# Substitutions in a Nanobody Against a CDI Immunity Protein

Target, CDI immunity protein domain-containing protein from Gammaproteobacteria: MEHGFVFDINDNDVLWILKYCLNLMSDTSRFAEKIHQLLDDGETGGQVEWGIHRWNEFASIEYEIDEFDGYRAFMGPEEHGEGHSEYIDVYFDIKTLKDLLCQVCDWYITQYPEQKNDILSIRDKYSF

Binder, a nanobody, with each chain numbered sequentially as shown: QVQLVESGGGLVQAGGSLRLSCAASGFTTNNRYMHWYRQAPGKEREWVAAIYTVNDETHYADSVKGRFTISRDNAKNTVYLQMNSLKPEDTAVYYCNVKAYLGPFDFEYYWGQGTQVTVSS

Every structure and outcome below is computed by a model, not measured in an experiment, so whether any of these designs really binds is unknown.

## A to I at position 50 and F to W at position 107

Problem: The parent sequence is the starting design. A50 sits in the binder's CDR2 and F107 in its CDR3. What happens when the first becomes isoleucine and the second tryptophan?

Solution: Predicted affinity is much lower, and the parent sequence stays as it was. In the parent, A50 rests against the target's F58, while F107 lies among Q37, E43, T44, G45 and G46 and its backbone hydrogen-bonds to Q37 and G45. The model gives no reliable placement for the candidate, so its new contacts are unknown. Both new side chains are larger, and crowding is a plausible cause.

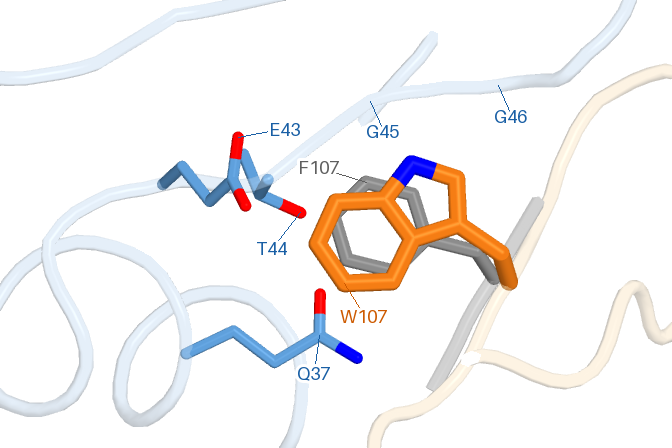
Close-up of F to W at position 107, with the old side chain gray, the new one orange and target residues Q37, E43, T44, G45 and G46 blue. Here and below, any dashes link polar atoms that lie close in one sampled model; only those that persist from model to model count as bonds in the text.

## L to G at position 102 and P to G at position 104

Problem: Both residues belong to CDR3. How does the candidate fare when each is replaced by glycine?

Solution: Lower predicted affinity is the result, and neither substitution is kept. L102 contacts the target's R30, and P104 touches G46 and Q47 only lightly. The variant's own pose is not dependable. Glycine has no side chain to offer and makes a loop more flexible, which may be the reason, though the two changes cannot be separated.

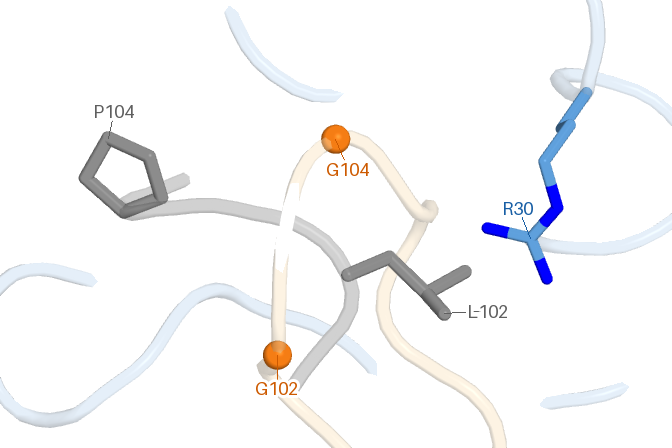
Close-up of L to G at position 102 and P to G at position 104, laid onto the earlier design's pose, with target residue R30.

## F to K at position 105 and D to G at position 106

Problem: Two neighbors in CDR3 change together, an aromatic residue to a lysine and an acid to glycine. Does the candidate gain or lose?

Solution: It loses: predicted affinity is lower, and the parent sequence is retained. F105 lies against the target's E79 and its backbone hydrogen-bonds to W50. D106 forms salt bridges with R30 and K34. No trustworthy pose shows what replaces these contacts, but glycine carries no charge to pair with those two basic residues, a likely part of the loss.

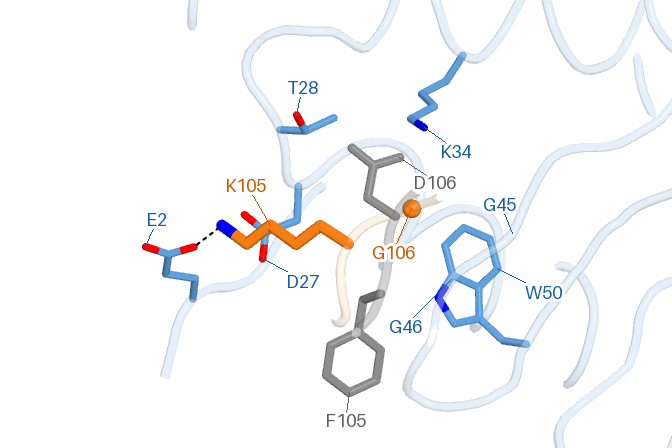
Close-up of F to K at position 105 and D to G at position 106, with target residues E2, D27, T28, K34, G45, G46 and W50.

## Y to M at position 33 and F to L at position 107

Problem: Y33 is in CDR1 and F107 in CDR3. What follows from swapping both aromatic rings for flexible nonpolar chains?

Solution: Predicted affinity is much lower here, so the parent sequence does not change. Y33 sits against the target's F58, and F107 fills the region around Q37, E43, T44, G45 and G46. The candidate's pose is too uncertain to read. Losing two aromatic rings at once may explain the drop, but not which one matters more.

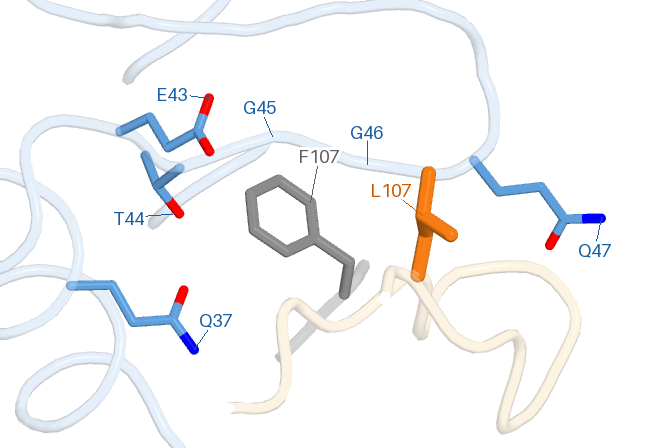
Close-up of F to L at position 107, with target residues Q37, E43, T44, G45, G46 and Q47.

## N to D at position 55 and Y to N at position 109

Problem: N55 is in CDR2 and Y109 in CDR3. How does the candidate compare when the first becomes an acid and the second a small polar residue?

Solution: Predicted affinity is higher, and this candidate becomes the parent sequence. Position 55 has no lasting contact with the target before or after. Y109 lies against Q37, D41 and E43 and hydrogen-bonds to E43; N109 replaces all of this with one hydrogen bond to D41. A compact polar side chain may suit this acidic spot, although the pair was not split.

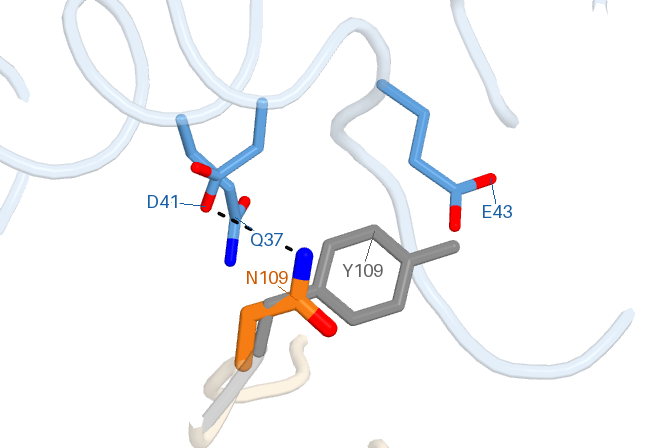
Close-up of Y to N at position 109, with target residues Q37, D41 and E43.

## F to L at position 105 and F to Y at position 107

Problem: Two CDR3 phenylalanines change, one to leucine and the other to tyrosine. Which way does the prediction move?

Solution: The prediction moves up: affinity is higher, and both substitutions join the parent sequence. L105 keeps what F105 had, contact with the target's E49 and a backbone hydrogen bond to W50. Y107 stays against Q37, T44, G45 and G46, and its side chain now hydrogen-bonds to the backbone of E43. That added polar contact, which phenylalanine cannot make, is a reasonable explanation.

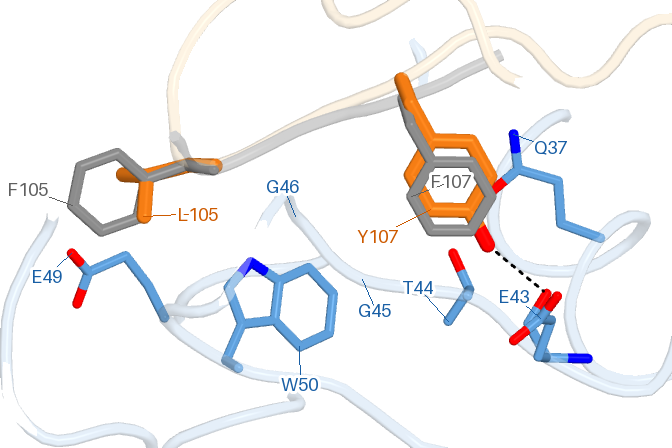
Close-up of F to L at position 105 and F to Y at position 107, with target residues Q37, E43, T44, G45, G46, E49 and W50.

## D to N at position 106 and Y to H at position 107

Problem: Asparagine nearly matches aspartate in size but is neutral; histidine is a smaller ring than tyrosine. Can these CDR3 replacements stand in?

Solution: Not according to the model, which puts predicted affinity much lower. The parent sequence is kept. D106 pairs with the target's R30 and K34, and Y107 bonds to the backbone of E43. Although the candidate's pose is unreliable, asparagine has no charge with which to keep the salt bridges, a probable contributor.

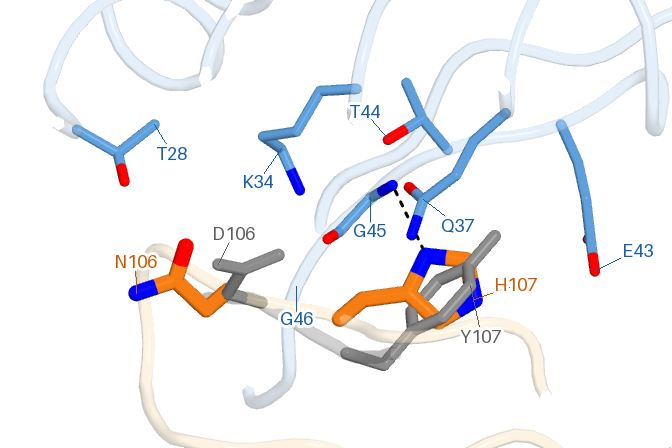
Close-up of D to N at position 106 and Y to H at position 107, with target residues T28, K34, Q37, E43, T44, G45 and G46.

## Y to S at position 101 and E to K at position 108

Problem: In CDR3, a large aromatic residue becomes small and an acid becomes a base. What is the net effect?

Solution: Much lower predicted affinity, with nothing carried forward. Y101 covers the target's G46 and Q47, whereas S101 only hydrogen-bonds to Q47. K108 gains a salt bridge with E33, where E108 had just slight contact with R30 and Q37. Elsewhere, L105 leaves E49 and Y107 loses its backbone hydrogen bonds to R30 and Q37. The new salt bridge seems not to repay these losses.

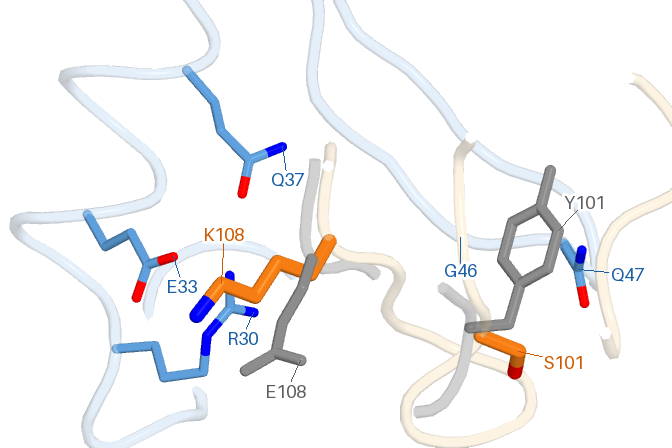
Close-up of Y to S at position 101 and E to K at position 108, with target residues R30, E33, Q37, G46 and Q47.

## K to Y at position 99 and E to T at position 108

Problem: Both charged CDR3 residues become uncharged ones. How does the candidate rank against its parent?

Solution: Far below it, with much lower predicted affinity, so the parent sequence stands. K99 forms a salt bridge with the target's E43, while E108 makes only marginal contact. The new pose cannot be trusted in detail. Tyrosine cannot replace lysine's positive charge opposite E43, which may account for some of the loss.

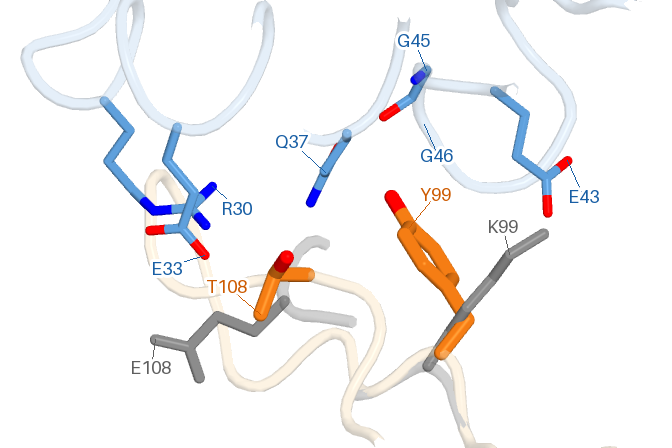
Close-up of K to Y at position 99 and E to T at position 108, laid onto the earlier design's pose, with target residues R30, E33, Q37, E43, G45 and G46.

## L to F at position 102 and Y to H at position 107

Problem: Within CDR3, leucine gives way to a bulkier aromatic and tyrosine to histidine. What does the model predict?

Solution: Predicted affinity is much lower, and the parent sequence remains. F102 has only a faint contact with the target's R30, which L102 met properly. H107 keeps the backbone hydrogen bonds to R30 and Q37 and gains others to E43 and G45, but no longer lies against Q37 or G46. L105 loses its contacts with E49 and W50. The larger phenylalanine may fit poorly, but the contacts do not single out a cause.

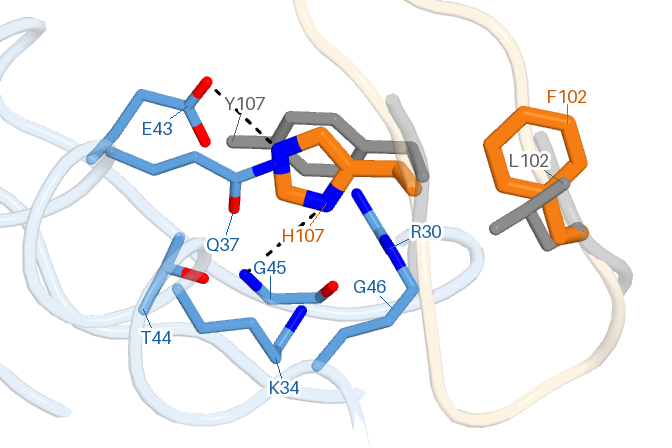
Close-up of L to F at position 102 and Y to H at position 107, with target residues R30, K34, Q37, E43, T44, G45 and G46.

## R to L at position 32 and M to E at position 34

Problem: Two CDR1 residues change character, a base to a nonpolar residue and a nonpolar residue to an acid. Does the candidate shift?

Solution: It does, to higher predicted affinity, and both substitutions enter the parent sequence. Neither position holds a lasting contact with the target, before or after. The contacts therefore do not explain the result.

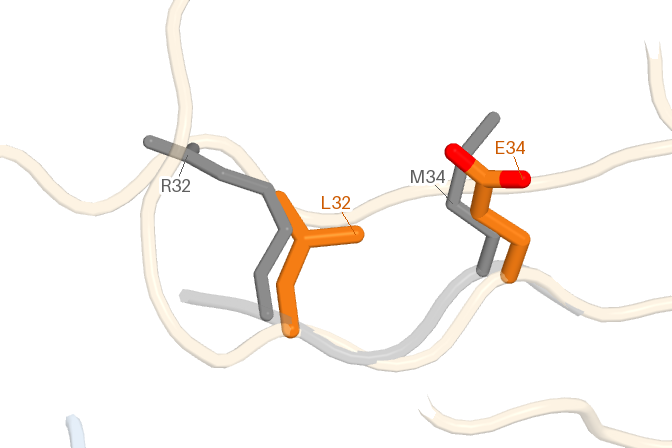
Close-up of R to L at position 32 and M to E at position 34, with no target residue close enough to be drawn.

## Y to H at position 101 and D to Y at position 106

Problem: One CDR3 tyrosine is lost and another appears in place of an acid. Is this exchange even?

Solution: No; predicted affinity is much lower, and the substitutions are dropped. H101 still meets the target's Q47 but not G46. Y106 rests against K34 without either salt bridge that D106 made. E108 does pair with R30, yet L102 loses R30 and P104 loses Q47 and E49. The missing negative charge at 106 is a likely factor.

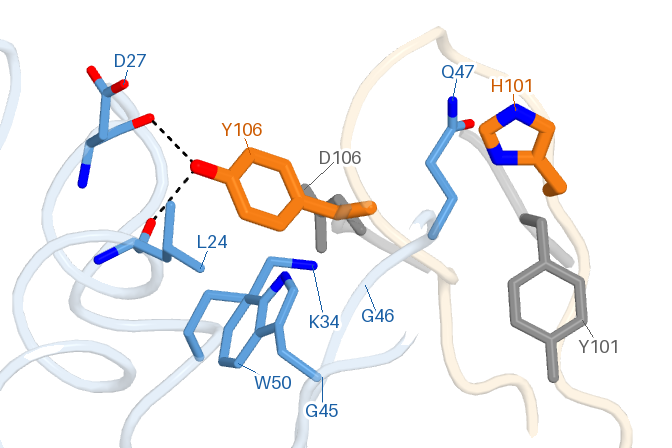
Close-up of Y to H at position 101 and D to Y at position 106, with target residues L24, D27, K34, G45, G46, Q47 and W50.

## Y to H at position 33 and N to I at position 109

Problem: The CDR1 tyrosine becomes histidine, and the CDR3 asparagine becomes nonpolar. What changes?

Solution: Predicted affinity is lower, leaving the parent sequence in place. H33 has no steady contact, though Y52 and H59 of the binder move against the target's F58. I109 lies against Q37 and D41 but gives up the hydrogen bond to D41. A nonpolar side chain cannot make that bond, which may contribute.

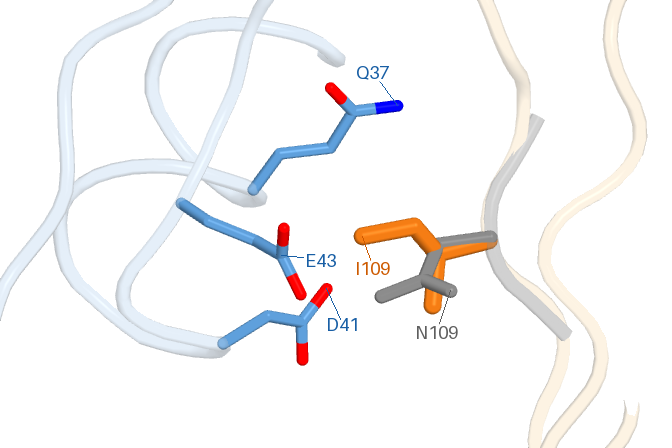
Close-up of N to I at position 109, with target residues Q37, D41 and E43.

## Y to F at position 107 and N to R at position 109

Problem: One CDR3 substitution removes a hydroxyl group; the other adds a positive charge near acidic target residues. Where does the balance fall?

Solution: The candidate has lower predicted affinity and is not adopted. F107 keeps most of its surroundings but loses the side-chain bond to the backbone of the target's E43. R109 gains a salt bridge with E43, and K99 and E108 gain salt bridges too, while P104 leaves E49. The lost tyrosine bond may matter, but the charge gains leave the result only partly explained.

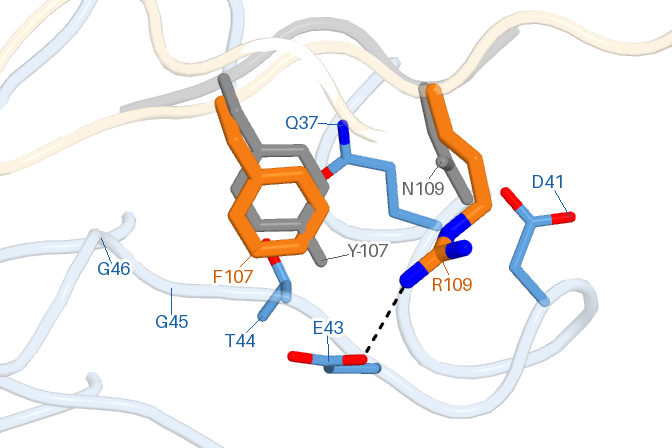
Close-up of Y to F at position 107 and N to R at position 109, with target residues Q37, D41, E43, T44, G45 and G46.

## Y to F at position 33 and Y to L at position 107

Problem: Tyrosine becomes phenylalanine in CDR1 and leucine in CDR3. How much do these changes alter the prediction?

Solution: A great deal: predicted affinity is much lower, and the parent sequence is unchanged. F33 still rests against the target's F58. L107 retains contact with T44 and G45, but loses the side-chain bond to the backbone of E43. L102 also leaves R30, and both P104 and L105 leave E49. Leucine offers neither a ring nor a polar group, a plausible weakness at 107.

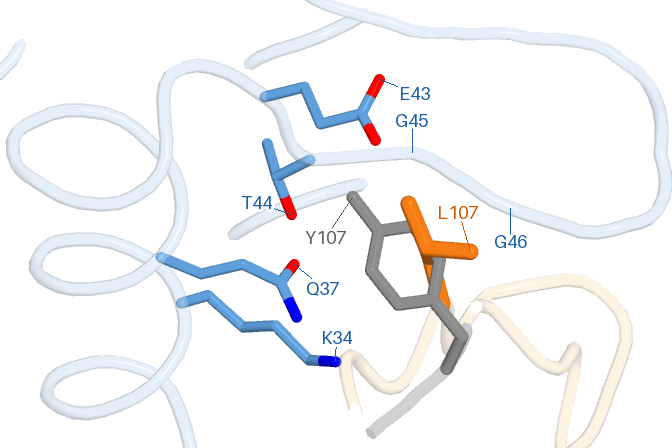
Close-up of Y to L at position 107, with target residues K34, Q37, E43, T44, G45 and G46.

## H to I at position 35 and L to E at position 105

Problem: H35 is in CDR1 and L105 in CDR3. What is the effect of a nonpolar residue at the first and an acid at the second?

Solution: Predicted affinity is much lower, and the parent sequence is kept. I35 still contacts the target's F58. E105 keeps the backbone hydrogen bond to W50 but leaves E49 and comes near E79, another acid. Repulsion between like charges is a likely cost, despite a new K99 salt bridge with E62.

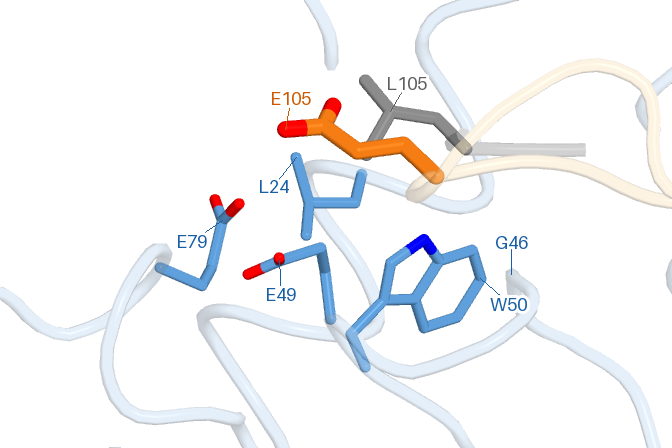
Close-up of L to E at position 105, with target residues L24, G46, E49, W50 and E79.

## The best design

The overall best is the parent sequence that includes L32 and E34, together with D55, L105, Y107 and N109. Its predicted affinity is much higher than the starting design's.

Best binder sequence: QVQLVESGGGLVQAGGSLRLSCAASGFTTNNLYEHWYRQAPGKEREWVAAIYTVDDETHYADSVKGRFTISRDNAKNTVYLQMNSLKPEDTAVYYCNVKAYLGPLDYENYWGQGTQVTVSS

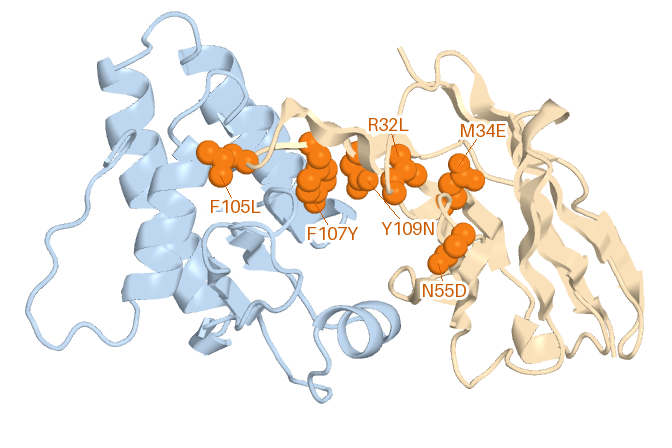
The whole final complex, with the target pale blue, the binder pale orange and the side chains that differ from the start shown as orange spheres.

## What this target wants from a binder

The predictions favor a CDR3 that combines shape with well-placed charge. Position 107 is the most heavily tested: tyrosine is favored, while tryptophan, leucine, histidine and phenylalanine all appear in lower-ranked candidates. Position 106 favors aspartate, facing the target's R30 and K34; glycine, asparagine and tyrosine all accompany losses. Lysine at 99 suits the acidic E43.

Leucine is favored at 105, where lysine and glutamate do poorly, and at 102, where glycine and phenylalanine do. Tyrosine at 101 covers G46 and Q47 better than serine or histidine. At 109, asparagine beside D41 is preferred to tyrosine, isoleucine or arginine.

Around the target's F58, the predictions favor keeping Y33, H35 and A50. R45, W47 and W111 also contact the target, but were never varied.

Avoid losing the negative charge at 106, placing an acid at 105, or counting a new salt bridge as a sure gain. Because every candidate carried two substitutions, these remain preferences of position and context, not isolated effects. The changes at 32, 34 and 55 are also a reminder that a predicted gain can come without any visible contact to explain it.